Tuning a minibinder against a reactive intermediate/imine deaminase

The target is a reactive intermediate/imine deaminase from a Planctomycetota bacterium, possibly a single domain of the protein. The binding site is mostly a helical face, flanked by loops and short pieces of strand.

Target sequence: MSSCSSPSTSPTHRPAGNALGPYSASVTAGNTTYVSGQVSPHADFATEVRGTIAKVKAQLARAGLTLADVVAATVYLTDIGNYGAFNEIYQAEFPAPYPARACVAVKQLPANARVEIMVTATR

The binder is a 92-residue miniprotein, starting from this sequence: QPFEFEPDLNNPDESVDQLMDAAIEFIKENGLNISPFADELVKILAEAPADGEGLITQAEILEFVARAKEFLAEAVERARNGEDDDDHHHHH

All structures and binding effects described here are computed predictions, and none is an experimental finding.

At the start, the binder's first helix meets the target from Pro15 to Asn18 and along a helical stretch that includes Lys55, Gln59 and Arg62. Its second helix lies against target Arg50, Ala54, Lys57 and Ala61. Each design makes one swap in the baseline, meaning the best design so far, and is compared with it.

What does L45V, in the binder's second helix, do?

Result: The design ranks far lower. Leu45 rests against target Ala61, and with valine the complex has no reliable predicted arrangement. Valine is shorter and less comfortable in a helix, and either property might matter.

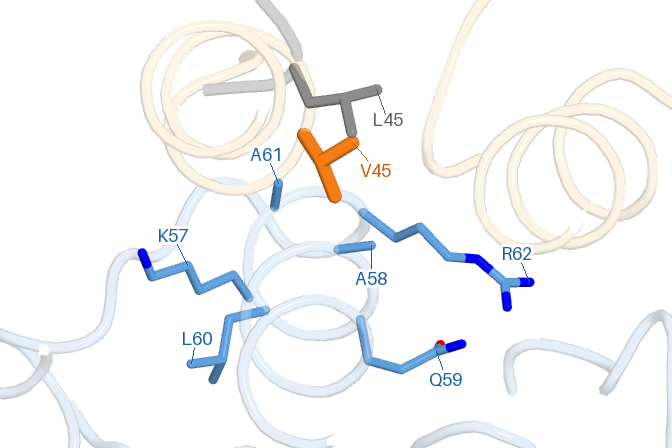
L45V near target Ala58, Ala61 and Arg62, with the old side chain in gray, the new one in orange and target residues in blue. In every panel, a dashed line is a polar contact in that particular model; the description keeps to bonds found in a majority of the models.

How does A46I, one position along, fare?

Result: It falls far below the baseline. Binder Ala46 only grazes target Ala61, and the isoleucine version cannot be placed with confidence. A bulky, branched side chain may crowd this edge of the interface.

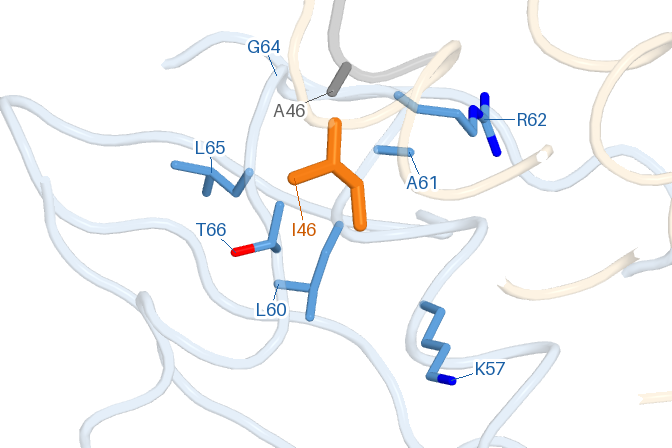
A46I near target Leu60, Ala61 and Gly64.

What happens with D21E, in the first helix?

Result: The ranking drops. Binder Asp21 hydrogen bonds to target Asn18 and forms a salt bridge with Lys55, whereas glutamate leaves the binding arrangement uncertain. The charge is unchanged, which suggests that the extra carbon puts the acid out of position.

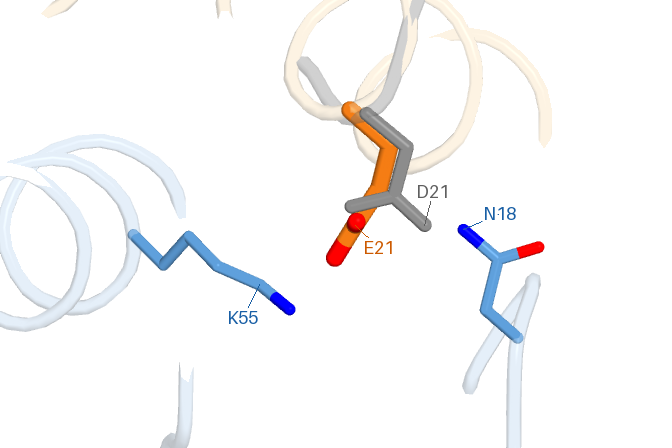
D21E with target Asn18 and Lys55.

What about L45E, back in the second helix?

Result: This design ranks much lower, and its placement is unreliable. Leucine offers target Ala61 a nonpolar surface. Glutamate brings a charge that an alanine methyl group cannot compensate, a plausible cause of the drop.

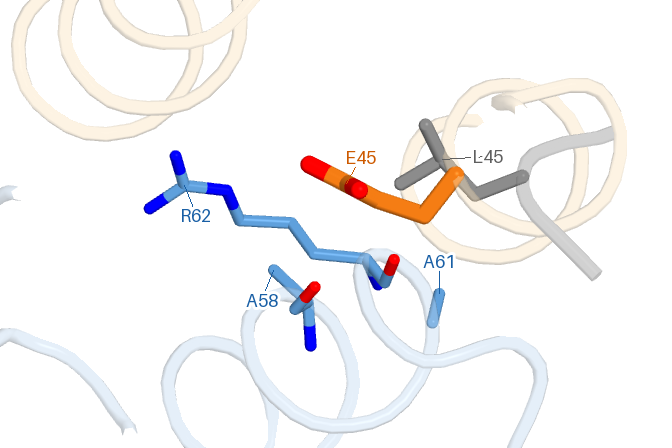
L45E with target Ala58, Ala61 and Arg62.

How does E14W, early in the first helix, compare?

Result: It ranks far lower. Binder Glu14 lies against target Pro15 and Gly17. Tryptophan often stacks well on proline, yet here no dependable complex emerges, so the contacts cannot show what goes wrong.

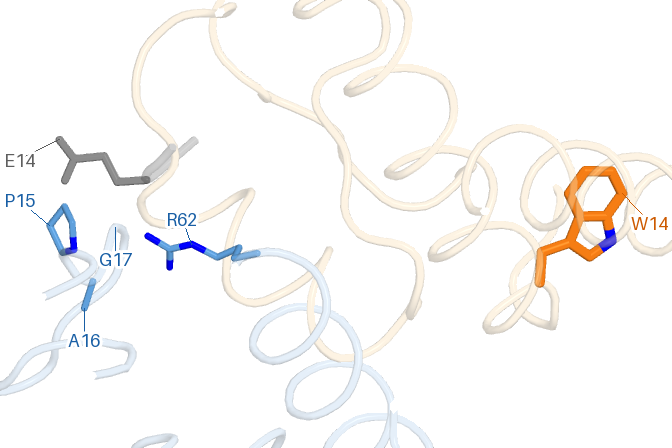
E14W near target Pro15, Ala16 and Gly17.

Where does L45N, in the second helix, land?

Result: Far below the baseline. Leucine's contact with target Ala61 again gives way to an uncertain complex. Asparagine is neutral, so unwanted charge cannot explain every drop here. Valine, glutamate and asparagine all offer less nonpolar surface than leucine, which may be the common thread.

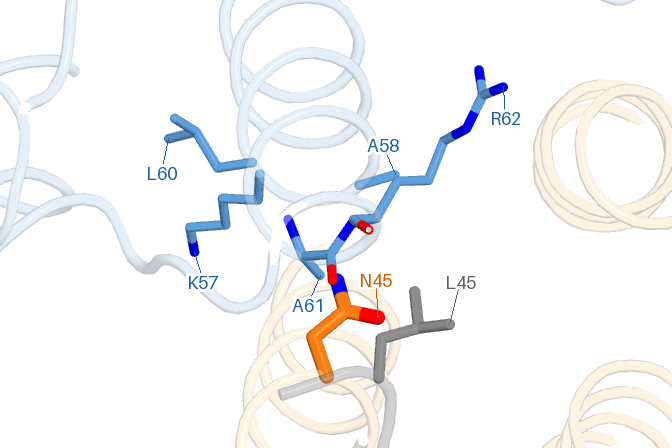
L45N near target Ala58, Ala61 and Arg62.

What does V42E do, a turn earlier in that helix?

Result: The ranking falls sharply. Binder Val42 nestles against target Lys57, and the glutamate version finds no convincing placement. An acid beside a lysine sounds attractive, but lysine also has a long hydrocarbon stem, and that may be what valine uses.

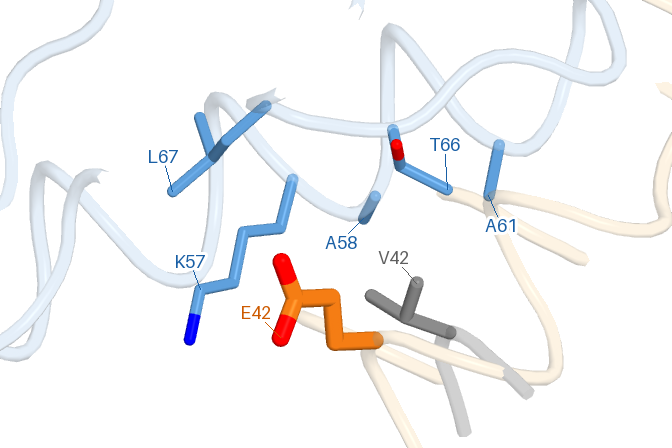
V42E near target Lys57, Ala58 and Ala61.

How does I24L, in the first helix, turn out?

Result: The design ranks far lower. Binder Ile24 leans on target Lys55, and with leucine the predicted arrangement is no longer trustworthy. The two side chains are isomers, so the position of the branch seems to matter more than size.

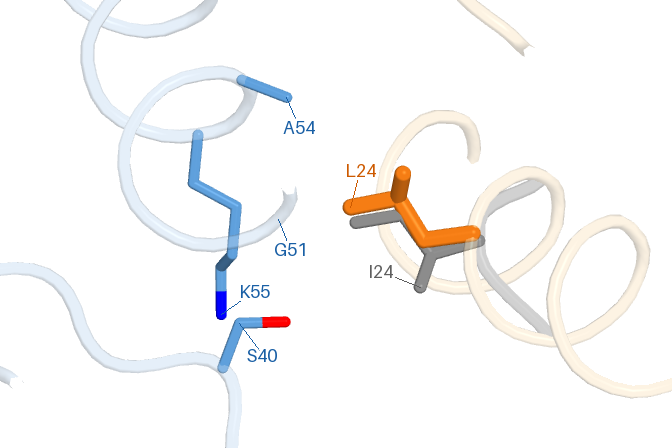
I24L near target Gly51, Ala54 and Lys55.

What comes of E14M, in the same helix?

Result: It too ranks much lower. Glutamate's contacts with target Pro15 and Gly17 give way to another doubtful complex. Methionine is slim and flexible, so bulk alone cannot explain both swaps here. Both remove a negative charge, which may suit this exposed spot or the start of the helix.

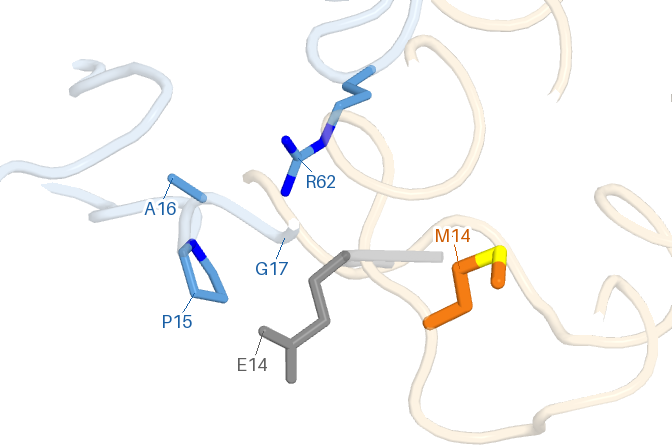
E14M near target Pro15, Ala16 and Gly17.

What is the effect of P49N, in the loop after the second helix?

Result: This design ranks far higher and becomes the baseline. Binder Pro49 only brushes target Ala61 and Arg62, while Asn49 hydrogen bonds to the backbone of both. Carbonyl groups near the end of a helix often lack partners, and asparagine can donate hydrogen bonds where proline cannot, which probably explains much of the gain.

The interface also adjusts elsewhere. Binder Val42 gains contact with target Ala58 and binder Leu55 with target Arg14, while binder Ile34 leaves target Gly51.

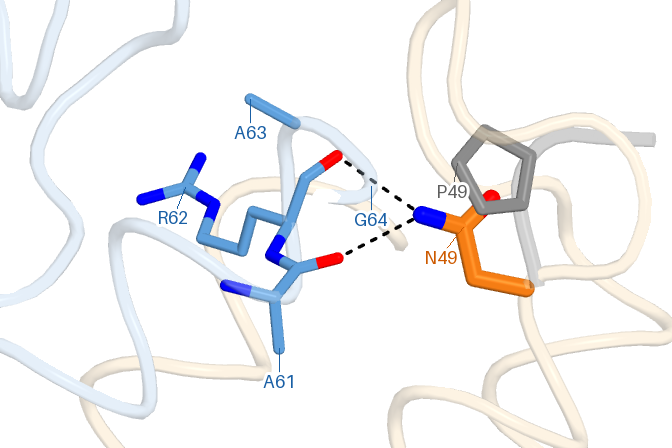
P49N with target Ala61, Arg62, Ala63 and Gly64.

With Asn49 in place, how does M20F in the first helix fare?

Result: It ranks lower. Phenylalanine touches target Ala58 just as methionine does, but binder Ile56 loses its contact with target Arg62. The rigid ring may shift the surrounding fit without adding anything useful.

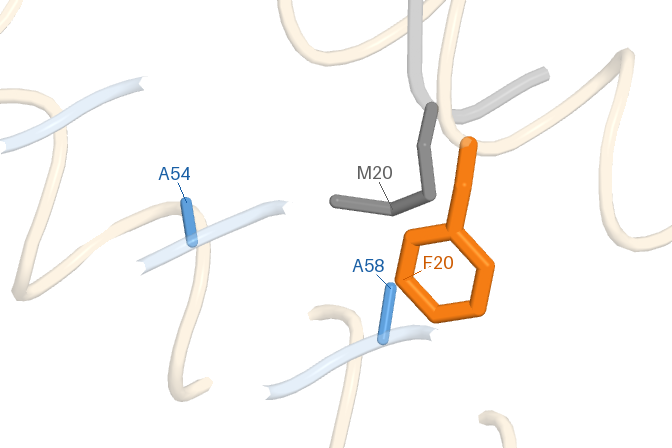
M20F with target Ala54 and Ala58.

What about K28M, toward the far end of the first helix?

Result: The ranking rises, and Met28 joins Asn49 in the baseline. Both lysine and methionine lie against target His42 and Thr47, so the partners do not change. Methionine keeps a long, flexible shape without the charge, and may therefore be easier to tuck against this patch.

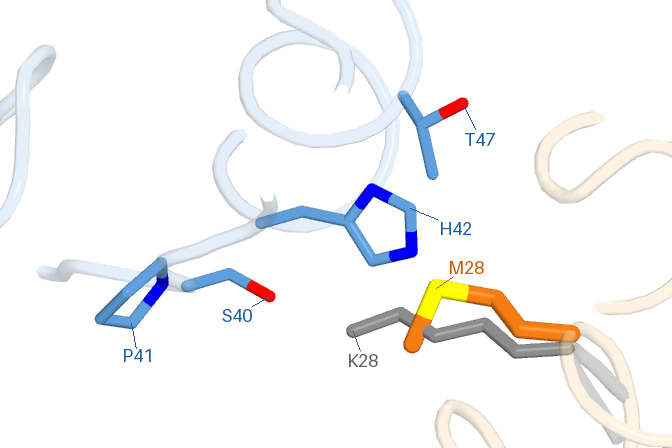
K28M with target Ser40, Pro41, His42 and Thr47.

What does N33T do, in the loop between these helices?

Result: The design ranks about level with the baseline, and the swap is not kept. Neither asparagine nor threonine holds a lasting contact with the target, which is consistent with so little effect.

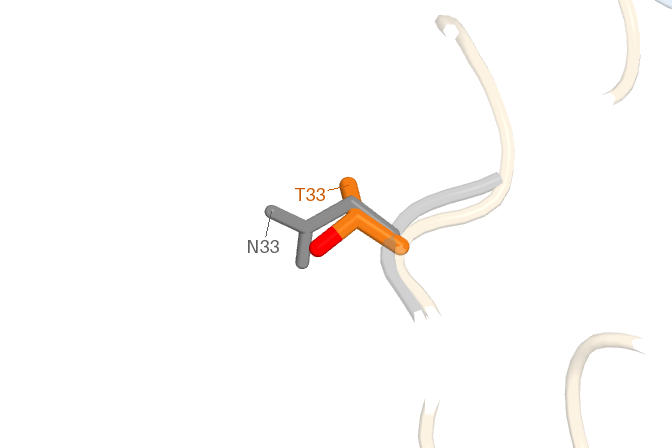
N33T, with no target residue close enough to be drawn.

How does L55F, in the loop beyond the second helix, compare?

Result: It ranks far lower. Binder Leu55 rests on target Arg14, but phenylalanine finds no stable partner. Binder Asn49 also loses its hydrogen bond to the backbone of target Ala61, and a new contact between binder Ile24 and target Ala54 does not compensate. The ring may disturb the loop that positions Asn49.

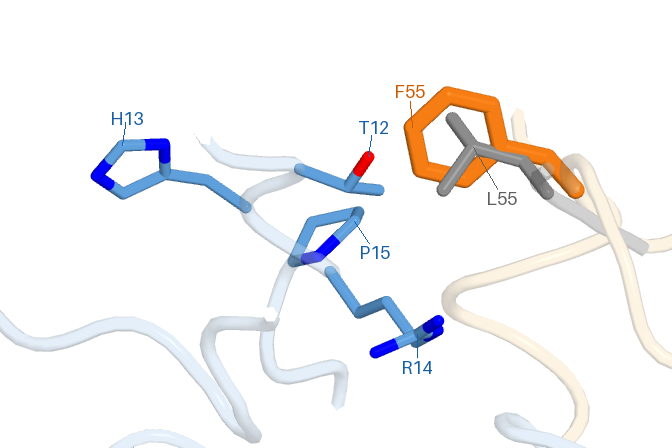
L55F near target His13, Arg14 and Pro15.

What happens when M20F is made in the baseline that carries Met28?

Result: Once again the design ranks lower. Phenylalanine now reaches target Ala54 as well as Ala58, and binder Asp17 gains contact with target Ala16. However, binder Val42 and Leu45 both lose Ala58. The details differ between the two backgrounds, but in each the ring appears to cost its neighbours their contacts.

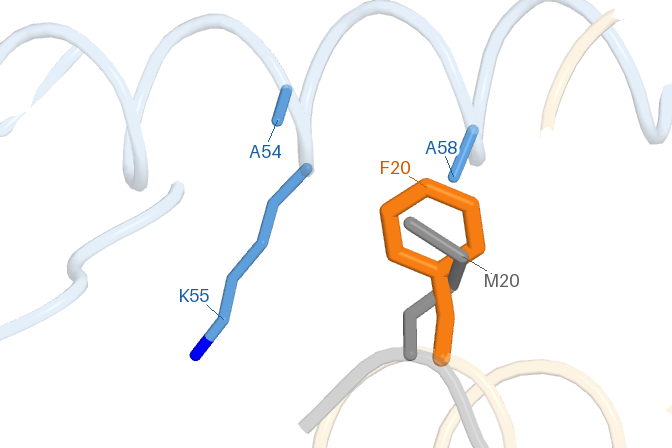
M20F with target Ala54, Lys55 and Ala58.

Where does L45W, in the second helix, land?

Result: Its ranking is essentially unchanged, so Leu45 stays. Leucine now covers target Ala58 and Ala61, while tryptophan touches only Ala61. Binder Asp13 gains contact with target Pro15, binder Asp17 settles against Ala16 and Arg62, and binder Asp39 moves away from the like charge of target Glu93. In exchange, binder Asp21 loses its salt bridge to target Lys55, and binder Val42 loses Ala58.

These changes seem to cancel. The outcome fits a need for ample nonpolar surface at position 45, although the other swaps here were made in an earlier baseline.

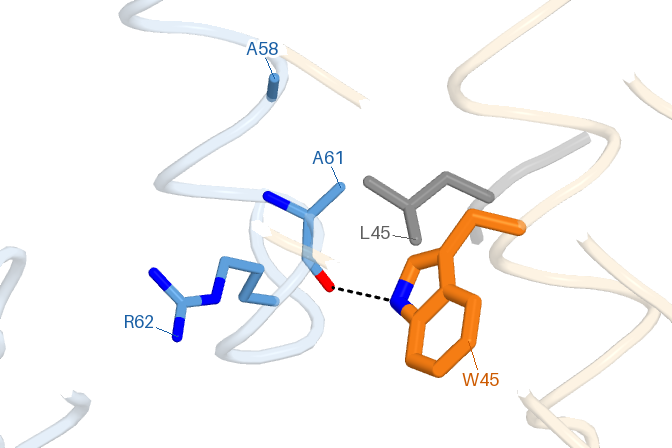
L45W with target Ala58, Ala61 and Arg62.

What comes of A38F, earlier in the second helix?

Result: The ranking drops steeply. Binder Ala38 sits at the edge of contact with target Ala54, and phenylalanine presses on both Ala54 and Ala58. Meanwhile, binder Ile34 loses target Arg50 and binder Leu45 loses Ala58. The ring may act as a wedge, improving its own contacts while lifting the helix on either side.

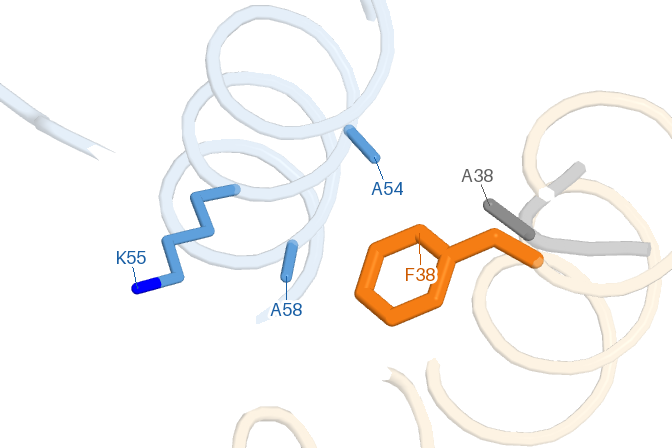
A38F with target Ala54, Lys55 and Ala58.

How does D21Q, in the first helix, turn out?

Result: This design ranks below the baseline. Aspartate's hydrogen bond to target Asn18 and salt bridge to Lys55 fade to glancing contacts with glutamine. Binder Glu25 takes over the pairing with Lys55, binder Asp17 and Ile24 gain contact with target Arg62 and Ala54 respectively, and binder Asp39 moves away from target Glu93. Binder Glu14 and Val42, however, lose target Gly17 and Ala58. Since glutamate also ranks lower here, aspartate's shorter reach probably helps it serve both partners.

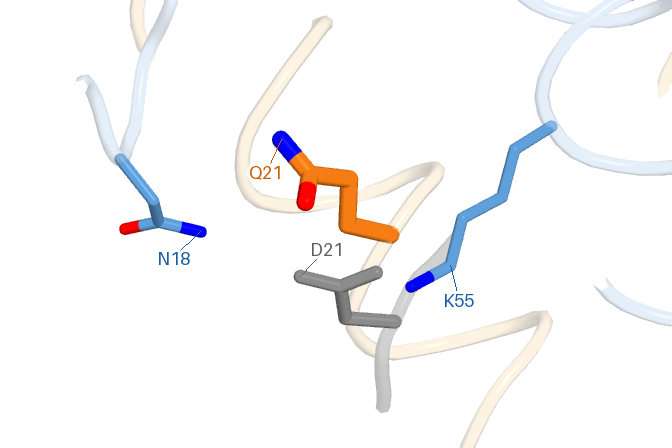
D21Q with target Asn18 and Lys55.

The best design overall carries P49N and K28M. It ranks far higher than the starting design, and its interface is predicted with confidence.

Final sequence: QPFEFEPDLNNPDESVDQLMDAAIEFIMENGLNISPFADELVKILAEANADGEGLITQAEILEFVARAKEFLAEAVERARNGEDDDDHHHHH

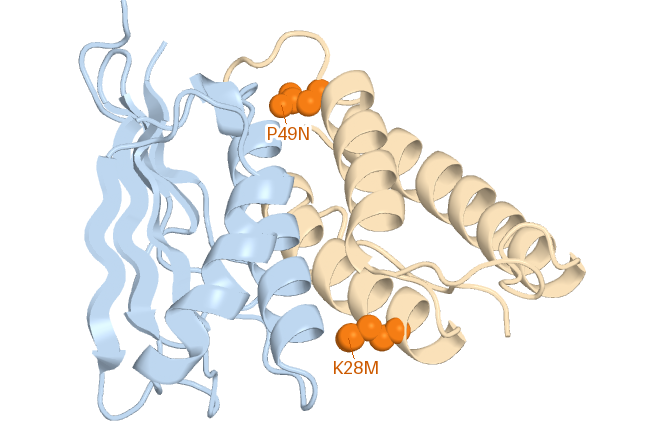
The whole final complex, with the target in pale blue, the binder in pale orange and the side chains that differ from the start as orange spheres.

So what does this target want from a binder? Along the target helix, the predictions favor a closely fitted nonpolar surface: binder Met20 on Ala58, Ile24 on Lys55, Val42 on Lys57 and Ala58, and Leu45 on Ala58 and Ala61. Position 45 accepts tryptophan without gain, while positions 38 and 46 do better with alanine than with the larger residues tried.

Around that surface, the predictions favor well-placed polar groups. Binder Asn49 bonds to the backbone of target Ala61 and Arg62, and Asp21 links target Asn18 and Lys55. Binder Asp13 and Asp17 pair with target Arg62, and Asp39 with Lys57, though these acids were never swapped. At the edges, the preferred residues are Glu14 against target Pro15 and Gly17, uncharged Met28 against His42 and Thr47, and Leu55 against Arg14.

The swaps to avoid, on these predictions, are phenylalanine at binder positions 20, 38 and 55, small or polar residues at 45, an acid at 42, nonpolar replacements at 14, and even near matches for Asp21 and Ile24. A larger side chain can gain contacts of its own and still lower the ranking, so judge each swap by what happens to its neighbours too.